Single edits to a nanobody modelled against a DUF1330 domain-containing protein

The target is a DUF1330 domain-containing protein: MSSILPNDEALRALASNPDESIVVMLNLLKFRGEEGAQAYGRYMKNVSKILEARGARVVYSGKATELLVGDETWDAIILVEYPSRKVFLEMINSPEYQKAHVDREQGLERTVLYAMSSMGEGERFSK

The starting binder is a nanobody (VHH), numbered sequentially along its chain: QVQLVESGGGLVQAGGSLRLSCTASGYVKSILYAAWYRQAPGKERELVAAIISPGYTSYADSVKGRFTISRDNTKNTVSLQMDSLKPEDTAVYYCNALIVGADTGKTDFFWGQGTQVTVSS

A model of the two together, with the target as the first chain:
């Protein structure tokens, strides 16, 4: 069972990471049926203003269709770019975000939230 | 400049309750993360509970269902409500917070001095 609650070790690691550059947050989403998708839609409508005010933006969103390889099903993916980890942490700490977050919890059966560092051209996965 | 001050520790009988409070003072712009740690004699300091915001909390397995971490941003306060206390909860409890300084804009971790919690059987 996938948790929708944050991983404590990851929260501390994110908070203490000295990297002040752009971070992309990967969201894998599995909705609680159609009502869940509608709740998540309300969340995204409300949070888009909060993102814009803080210099963040959705850089990709997509609905999952064909699972070609693997056995984990998801409904959607959203990539959100933040100017920094600090901006992300400040956003999720804000009263306006906490108001919107209720719809996110209602919308999701299962989720993954991963902080990603963008790779430069020619950068390798191996050292 | 920025200082964390804990309060609320003390002696309590098993089954009782205590509420710890940690207040950030000085030039505080925001608290991005806060946690309570504890250290019993002869043991390593361990994470008890952490919070970024109300929907983003976590707890050590040994305290789940008994302890509740919360924040009051208007007072720059992080609290730990400890219910159903056990002798095993006896330790010095430390507040740890990641704070953005209002004067510098720089982000640093701060530790409180600790407050003793003693649970008698």
């Amino acid at each position: 069972m996938s948790s929708i609650l944050p991983n404590d070790e990851a929260l501390r690691a994110l908070a203490s990471n000295p990297d002040e550059s752009i971070v992309v947050m990967l969201n894998l989403l599995k909705f609680r049926g159609e009502e869940g998708a509608q709740a998540y839609g309300r969340y995204m409508k409300n949070v888009s203003k909060i993102l814009e005010a803080r210099g963040a933006r959705v850089v990709y969103s997509g609905k999952a269709t064909e699972l070609l390889v693997g056995d984990e099903t998801w409904d959607a993916i959203i990539l959100v770019e933040y100017p920094s980890r600090k901006v992300f942490l400040e956003m999720i700490n804000s009263p306006e975000y906490q108001k919107a977050h209720v719809d996110r919890e209602q919308g999701l059966e299962r989720t993954v939230l991963y902080a990603m560092s963008s790779m430069g051209e020619g950068e390798r996965f191996s050292k | 400049q920025v200082q964390l001050v804990e309060s609320g520790g003390g002696l309590v009988q098993a089954g009782g309750s205590l509420r710890l409070s940690c207040t950030a003072s000085g030039y505080v712009k925001s608290i991005l993360y806060a946690a309570w740690y504890r250290q019993a004699p002869g043991k390593e300091r361990e994470l008890v509970a952490a919070i970024i915001s109300p929907g983003y909390t976590s707890y050590a397995d040994s305290v789940k269902g008994r302890f509740t971490i919360s924040r009051d941003n208007t007072k720059n306060t992080v609290s730990l409500q400890m219910d159903s206390l056990k002798p095993e909860d006896t330790a010095v409890y430390y507040c740890n917070a990641l704070i953005v300084g209002a004067d510098t804009g720089k982000t640093d971790f701060f530790w409180g001095q600790g407050t003793q919690v003693t649970v008698s059987s």

All structures and outcomes here are computed, with each verdict resting on a predicted interface and none on a measurement.

The first variant, L98W in the binder's CDR3, is computed to be unfavorable relative to the starting design. L98 rests against A15 in a target helix, whereas with tryptophan the nanobody cannot be placed with confidence. The indole may be too large for the space beside A15. The starting sequence remains the working design.

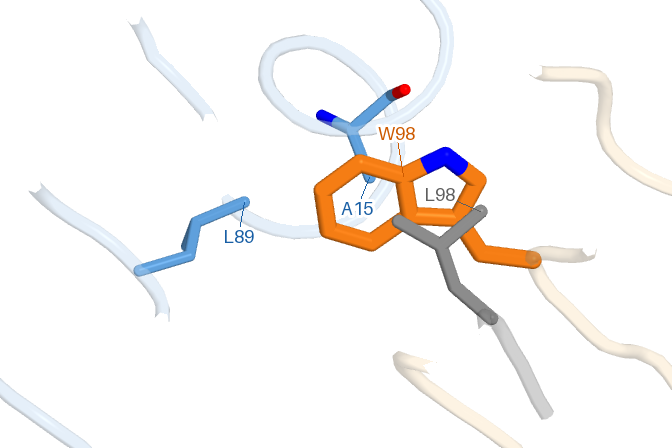
L98W with target A15 and L89; in the close-ups the old side chain is gray, the new one orange and target residues blue. Each close-up shows one of several predicted models, with close polar atoms joined by dashes; the discussion ignores those that don't recur across predictions.

G55R, in CDR2, is computed to be neutral and is not kept. Glycine only grazes target H101 and E105, while arginine lies against both and forms a salt bridge with E105. However, the backbone hydrogen bond from binder I52 to target N93 disappears, which may cancel the gain.

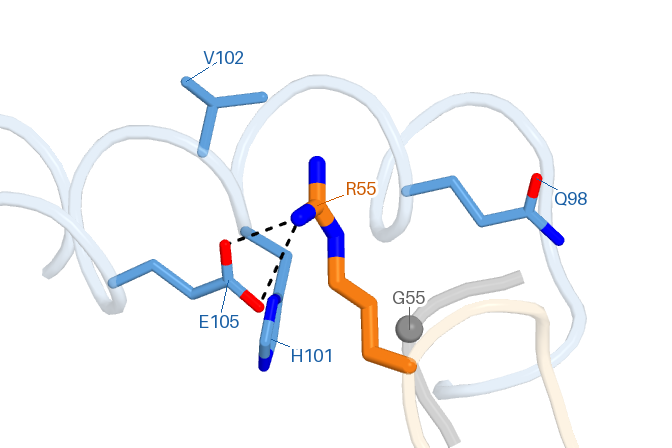
G55R with target Q98, H101, V102 and E105.

At the adjacent CDR2 position, Y56G is computed to be unfavorable. The tyrosine leans on target H101, and removing its side chain leaves the binding mode uncertain. Lost packing and a more flexible loop are both plausible causes. The working design is unchanged.

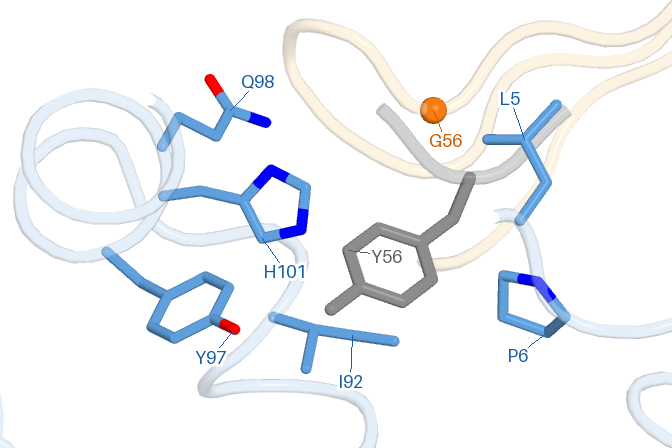
Y56G with target L5, P6, I92, Y97, Q98 and H101.

An unfavorable outcome is computed for A50Y, at the start of CDR2, and the edit is dropped. Alanine has no consistent contact with the target, and the tyrosine variant yields no reliable complex. A large ring here may crowd the target's N-terminal loop or neighboring binder side chains.

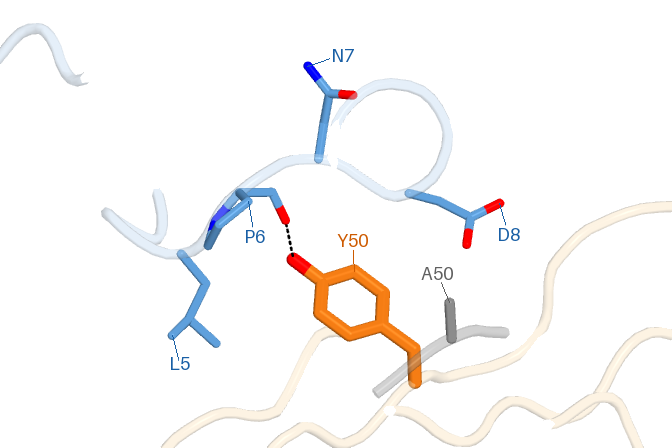
A50Y with target L5, P6, N7 and D8.

Y56L is computed to be favorable and enters the working design. Tyrosine's packing against target H101 gives way to light contact with target L11, I92 and L113. Such slight contacts do not fully explain the gain. Taken with the glycine variant, the result suggests that position 56 benefits from a side chain, and that a compact aliphatic one suits these nonpolar neighbors.

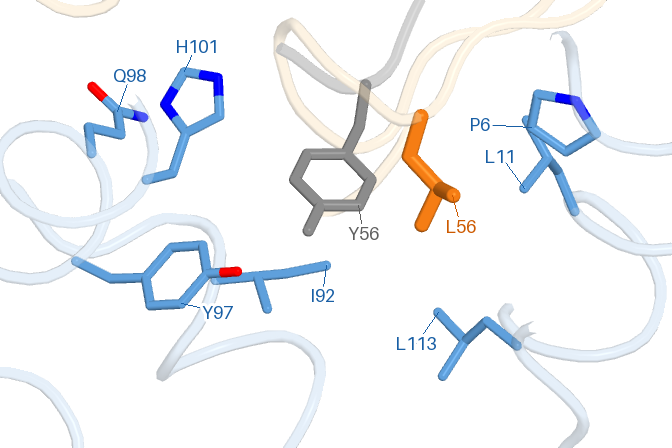
Y56L with target P6, L11, I92, Y97, Q98, H101 and L113.

In CDR1, Y33W is computed to be strongly unfavorable. In the working design, Y33 now lies across L11, R12 and A15 of the target's N-terminal helix. With tryptophan, no dependable arrangement of the two chains emerges, perhaps because the wider ring cannot fit a closely packed site. Tyrosine stays.

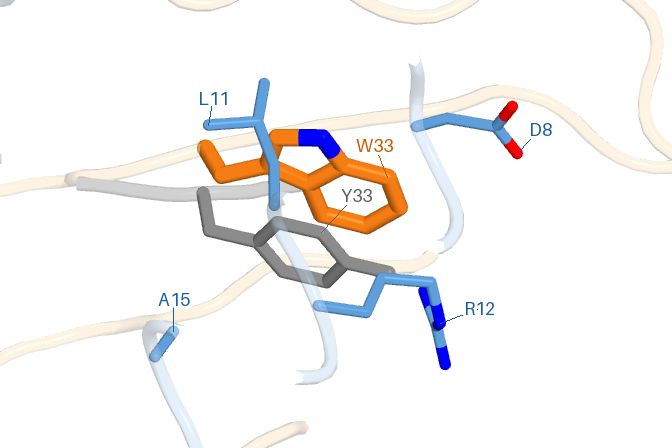
Y33W with target D8, L11, R12 and A15.

Y33L puts a smaller side chain at the same position and is also computed to be strongly unfavorable. The tyrosine's contacts with target L11, R12 and A15 are replaced by an uncertain placement of the whole binder. Since neither a larger aromatic nor an aliphatic residue substitutes, the site appears to depend on tyrosine's shape or its hydroxyl, and Y33 is retained.

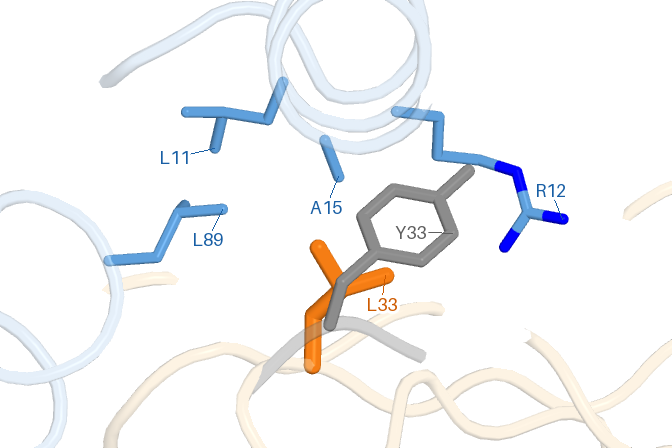
Y33L with target L11, R12, A15 and L89.

The CDR2 edit A50D is computed to be favorable and is carried forward. Alanine by now just brushes target L11; aspartate packs against it, although binder framework residue L47 loses its contact with target D8. A short side chain may fill space that could not hold tyrosine. The carboxylate might also complement nearby target R12, but no salt bridge is modelled.

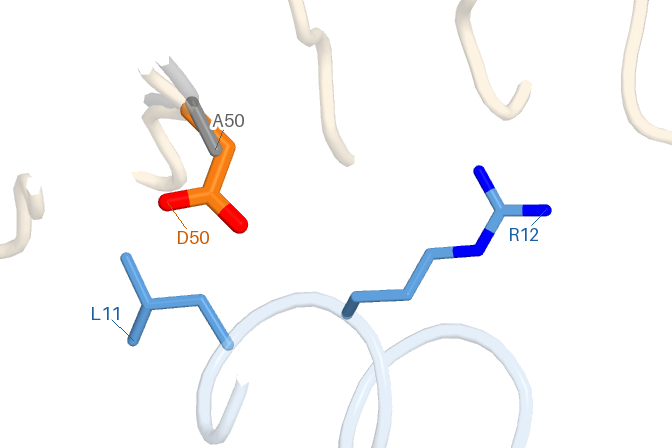
A50D with target L11 and R12.

For I31F, in CDR1, the computed effect is strongly unfavorable, so isoleucine remains. I31 makes only glancing contact with target N93, yet the phenylalanine variant has no well-defined position on the target. That marginal contact does not account for so large an effect; isoleucine may instead support the conformation of the loop carrying binder L32 and Y33.

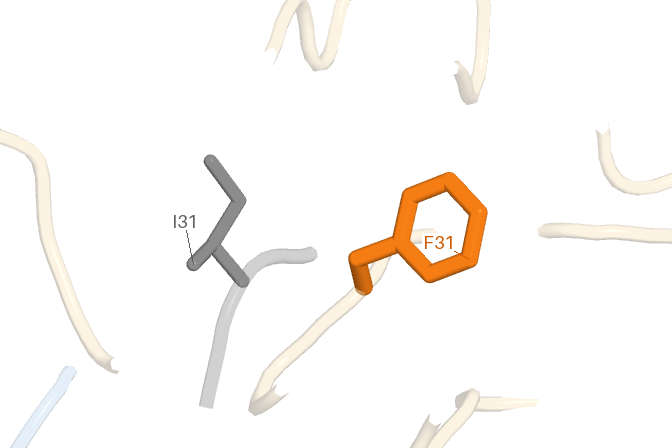
I31F, with no target residue close enough to be drawn.

G55Y is computed to be favorable and joins Y56L and A50D in the working design. Where glycine skims target H101 and E105, tyrosine settles against H101. Contact between the aromatic ring and the imidazole is a likely benefit, and it may restore the kind of packing that binder Y56 once supplied.

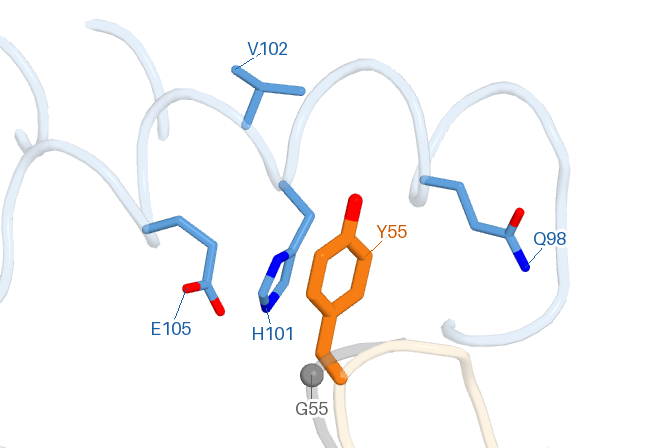
G55Y with target Q98, H101, V102 and E105.

In CDR3, F109W is computed to make little difference. Phenylalanine covers target A15 and S16, and tryptophan keeps those contacts while extending to target R12. The site evidently has room for a larger ring, but the added contact brings no clear predicted advantage, and the working design keeps F109.

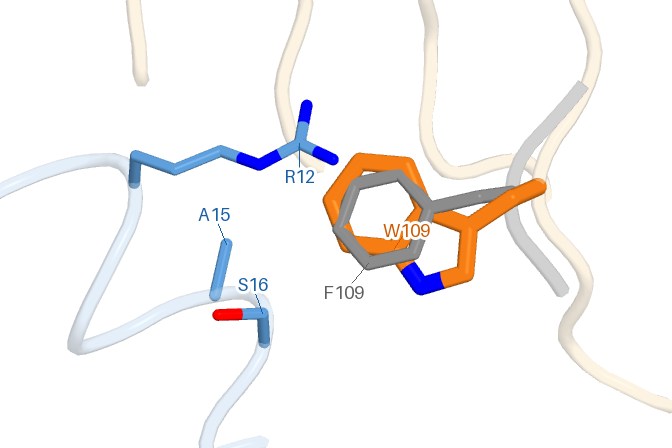
F109W with target R12, A15 and S16.

The computed outcome of T57L, in CDR2, is neutral, and the edit is not adopted. Threonine lightly touches target P6 and L11, and leucine is just as loosely associated with target S3 and L11. The position seems to lie at the rim of the interface, where extra hydrophobic surface finds little to cover.

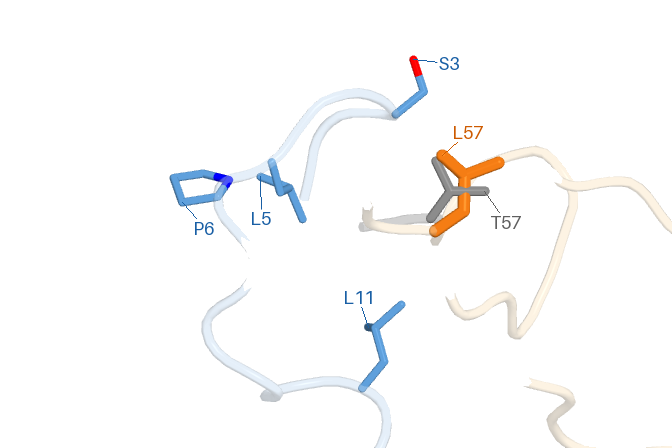
T57L with target S3, L5, P6 and L11.

F109Y is computed to be strongly unfavorable and is set aside. Tyrosine forms a hydrogen bond to target S16 but gives up phenylalanine's packing on A15 and S16, while binder P54 gains contact with target Q98. Because tryptophan preserves that packing and is tolerated, close contact between ring and helix probably matters more than the new hydrogen bond. Accommodating the hydroxyl may displace the ring.

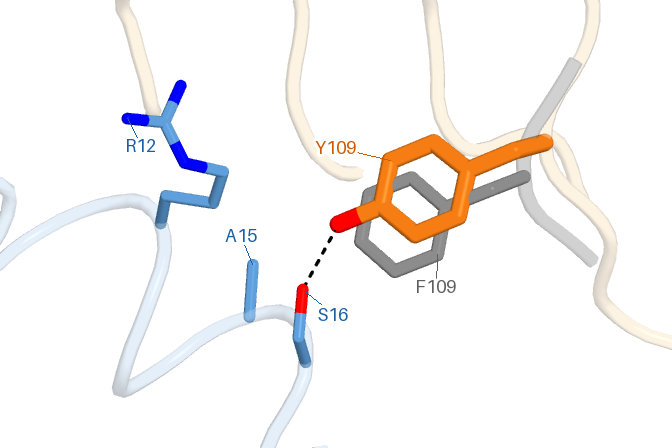
F109Y with target R12, A15 and S16.

The CDR1 variant L32F is computed to be unfavorable. Leucine sits against target L89 and E90 and makes a backbone hydrogen bond to N93. Phenylalanine keeps the packing and reaches target K86, but loses the hydrogen bond. Elsewhere, binder S53 gains contact with target I92 and binder Y55 with target Y97 and Q98, while binder F109 comes off target A15. This suggests a shift of the nanobody that costs more than the new contacts return. L32 is kept.

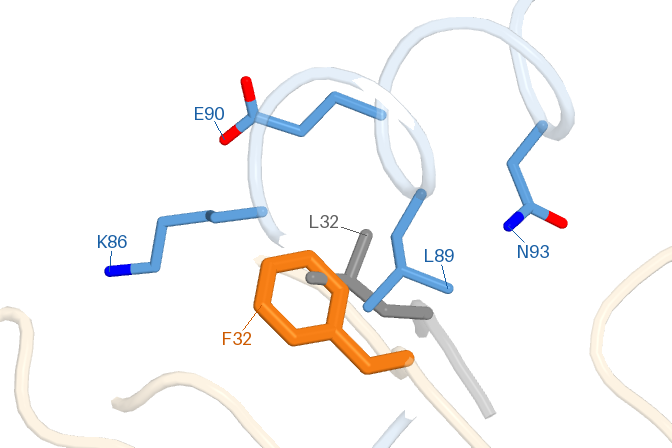
L32F with target K86, L89, E90 and N93.

Reversing a CDR2 charge with D50K is computed to be strongly unfavorable. Aspartate rests on target L11, whereas the lysine variant cannot be docked with any certainty. Lysine may be too long, as tyrosine seemed too bulky, or may be repelled by target R12. These variants do not separate size from charge. The working design retains D50.

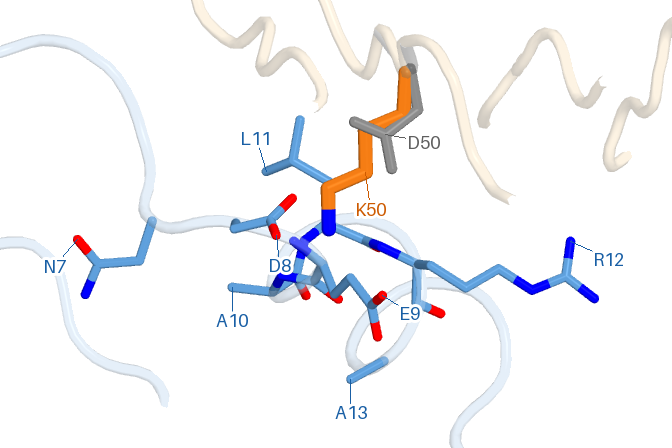
D50K, laid onto the earlier design's pose, with target N7, D8, E9, A10, L11, R12 and A13.

A strongly unfavorable effect is computed for S53R, also in CDR2. Serine makes faint contact with target I92 and N93, and with arginine the prediction settles on no convincing complex. A long, charged side chain may lack room against this helix and disturb the neighboring hydrogen bond between binder I52 and target N93. Serine is left in place.

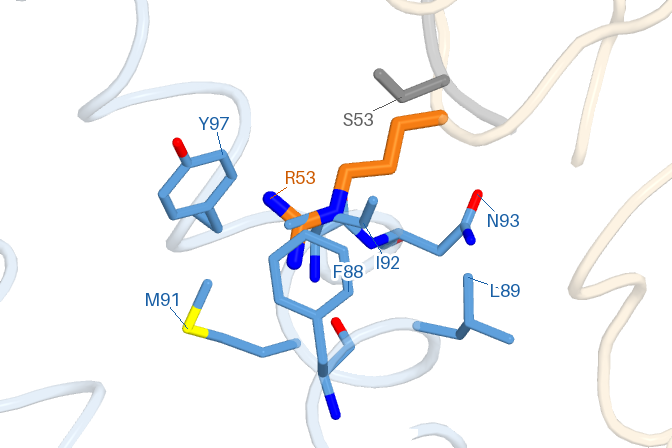
S53R, laid onto the earlier design's pose, with target F88, L89, M91, I92, N93 and Y97.

Y55R is computed to be unfavorable, so Y55 stays. Tyrosine packs against target H101; arginine contacts both H101 and E105 and again forms the salt bridge with E105. Arginine thus roughly matches glycine in the earlier comparison and falls below tyrosine here. An exposed salt bridge may repay little of the cost of ordering and desolvating a flexible side chain.

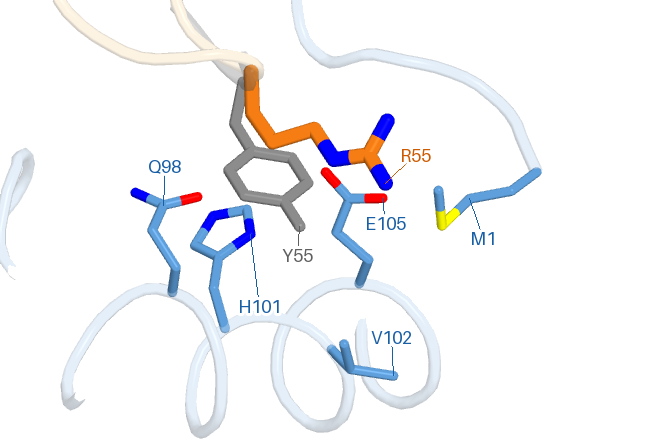
Y55R with target M1, Q98, H101, V102 and E105.

The best design overall carries A50D, G55Y and Y56L, all in CDR2, and is computed to be far more favorable than the start, with moderate confidence in its predicted interface. Its sequence is: QVQLVESGGGLVQAGGSLRLSCTASGYVKSILYAAWYRQAPGKERELVADIISPYLTSYADSVKGRFTISRDNTKNTVSLQMDSLKPEDTAVYYCNALIVGADTGKTDFFWGQGTQVTVSS

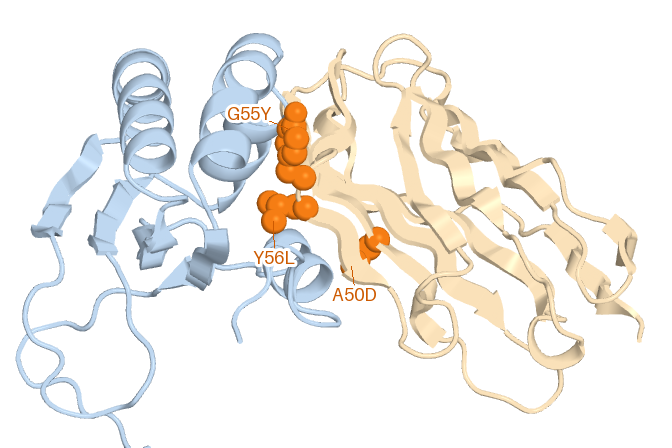
The whole final complex, with the target pale blue, the binder pale orange and the side chains from A50D, G55Y and Y56L as orange spheres.

The predictions favor a binder that engages two helical regions of this target. On the N-terminal helix, target L11 is surrounded by binder Y33, D50, I52 and L56, and target A15 by binder Y33, L98 and F109, while target R12 forms hydrogen bonds with binder Y37 and N96. In the second region, binder L32 and I52 together cover target L89, E90 and I92. Their backbones, along with binder R71, form hydrogen bonds to target N93. Binder T107 adds a hydrogen bond to target K86, and binder Y55 packs against target H101. The roles of Y37, I52, R71, N96 and T107 rest on modelled contacts alone, since none was edited.

Among the side chains tried, the predictions prefer tyrosine at binder positions 33 and 55, leucine at 32, 56 and 98, a short acidic residue at 50, and phenylalanine or tryptophan at 109. Position 57 accepts threonine or leucine. They disfavor larger aromatic replacements at 31, 32, 33 and 98, leucine at 33, tyrosine or lysine at 50, arginine at 53 and glycine at 56. They also argue against trading aromatic packing at 55 or 109 for a salt bridge or a hydrogen bond.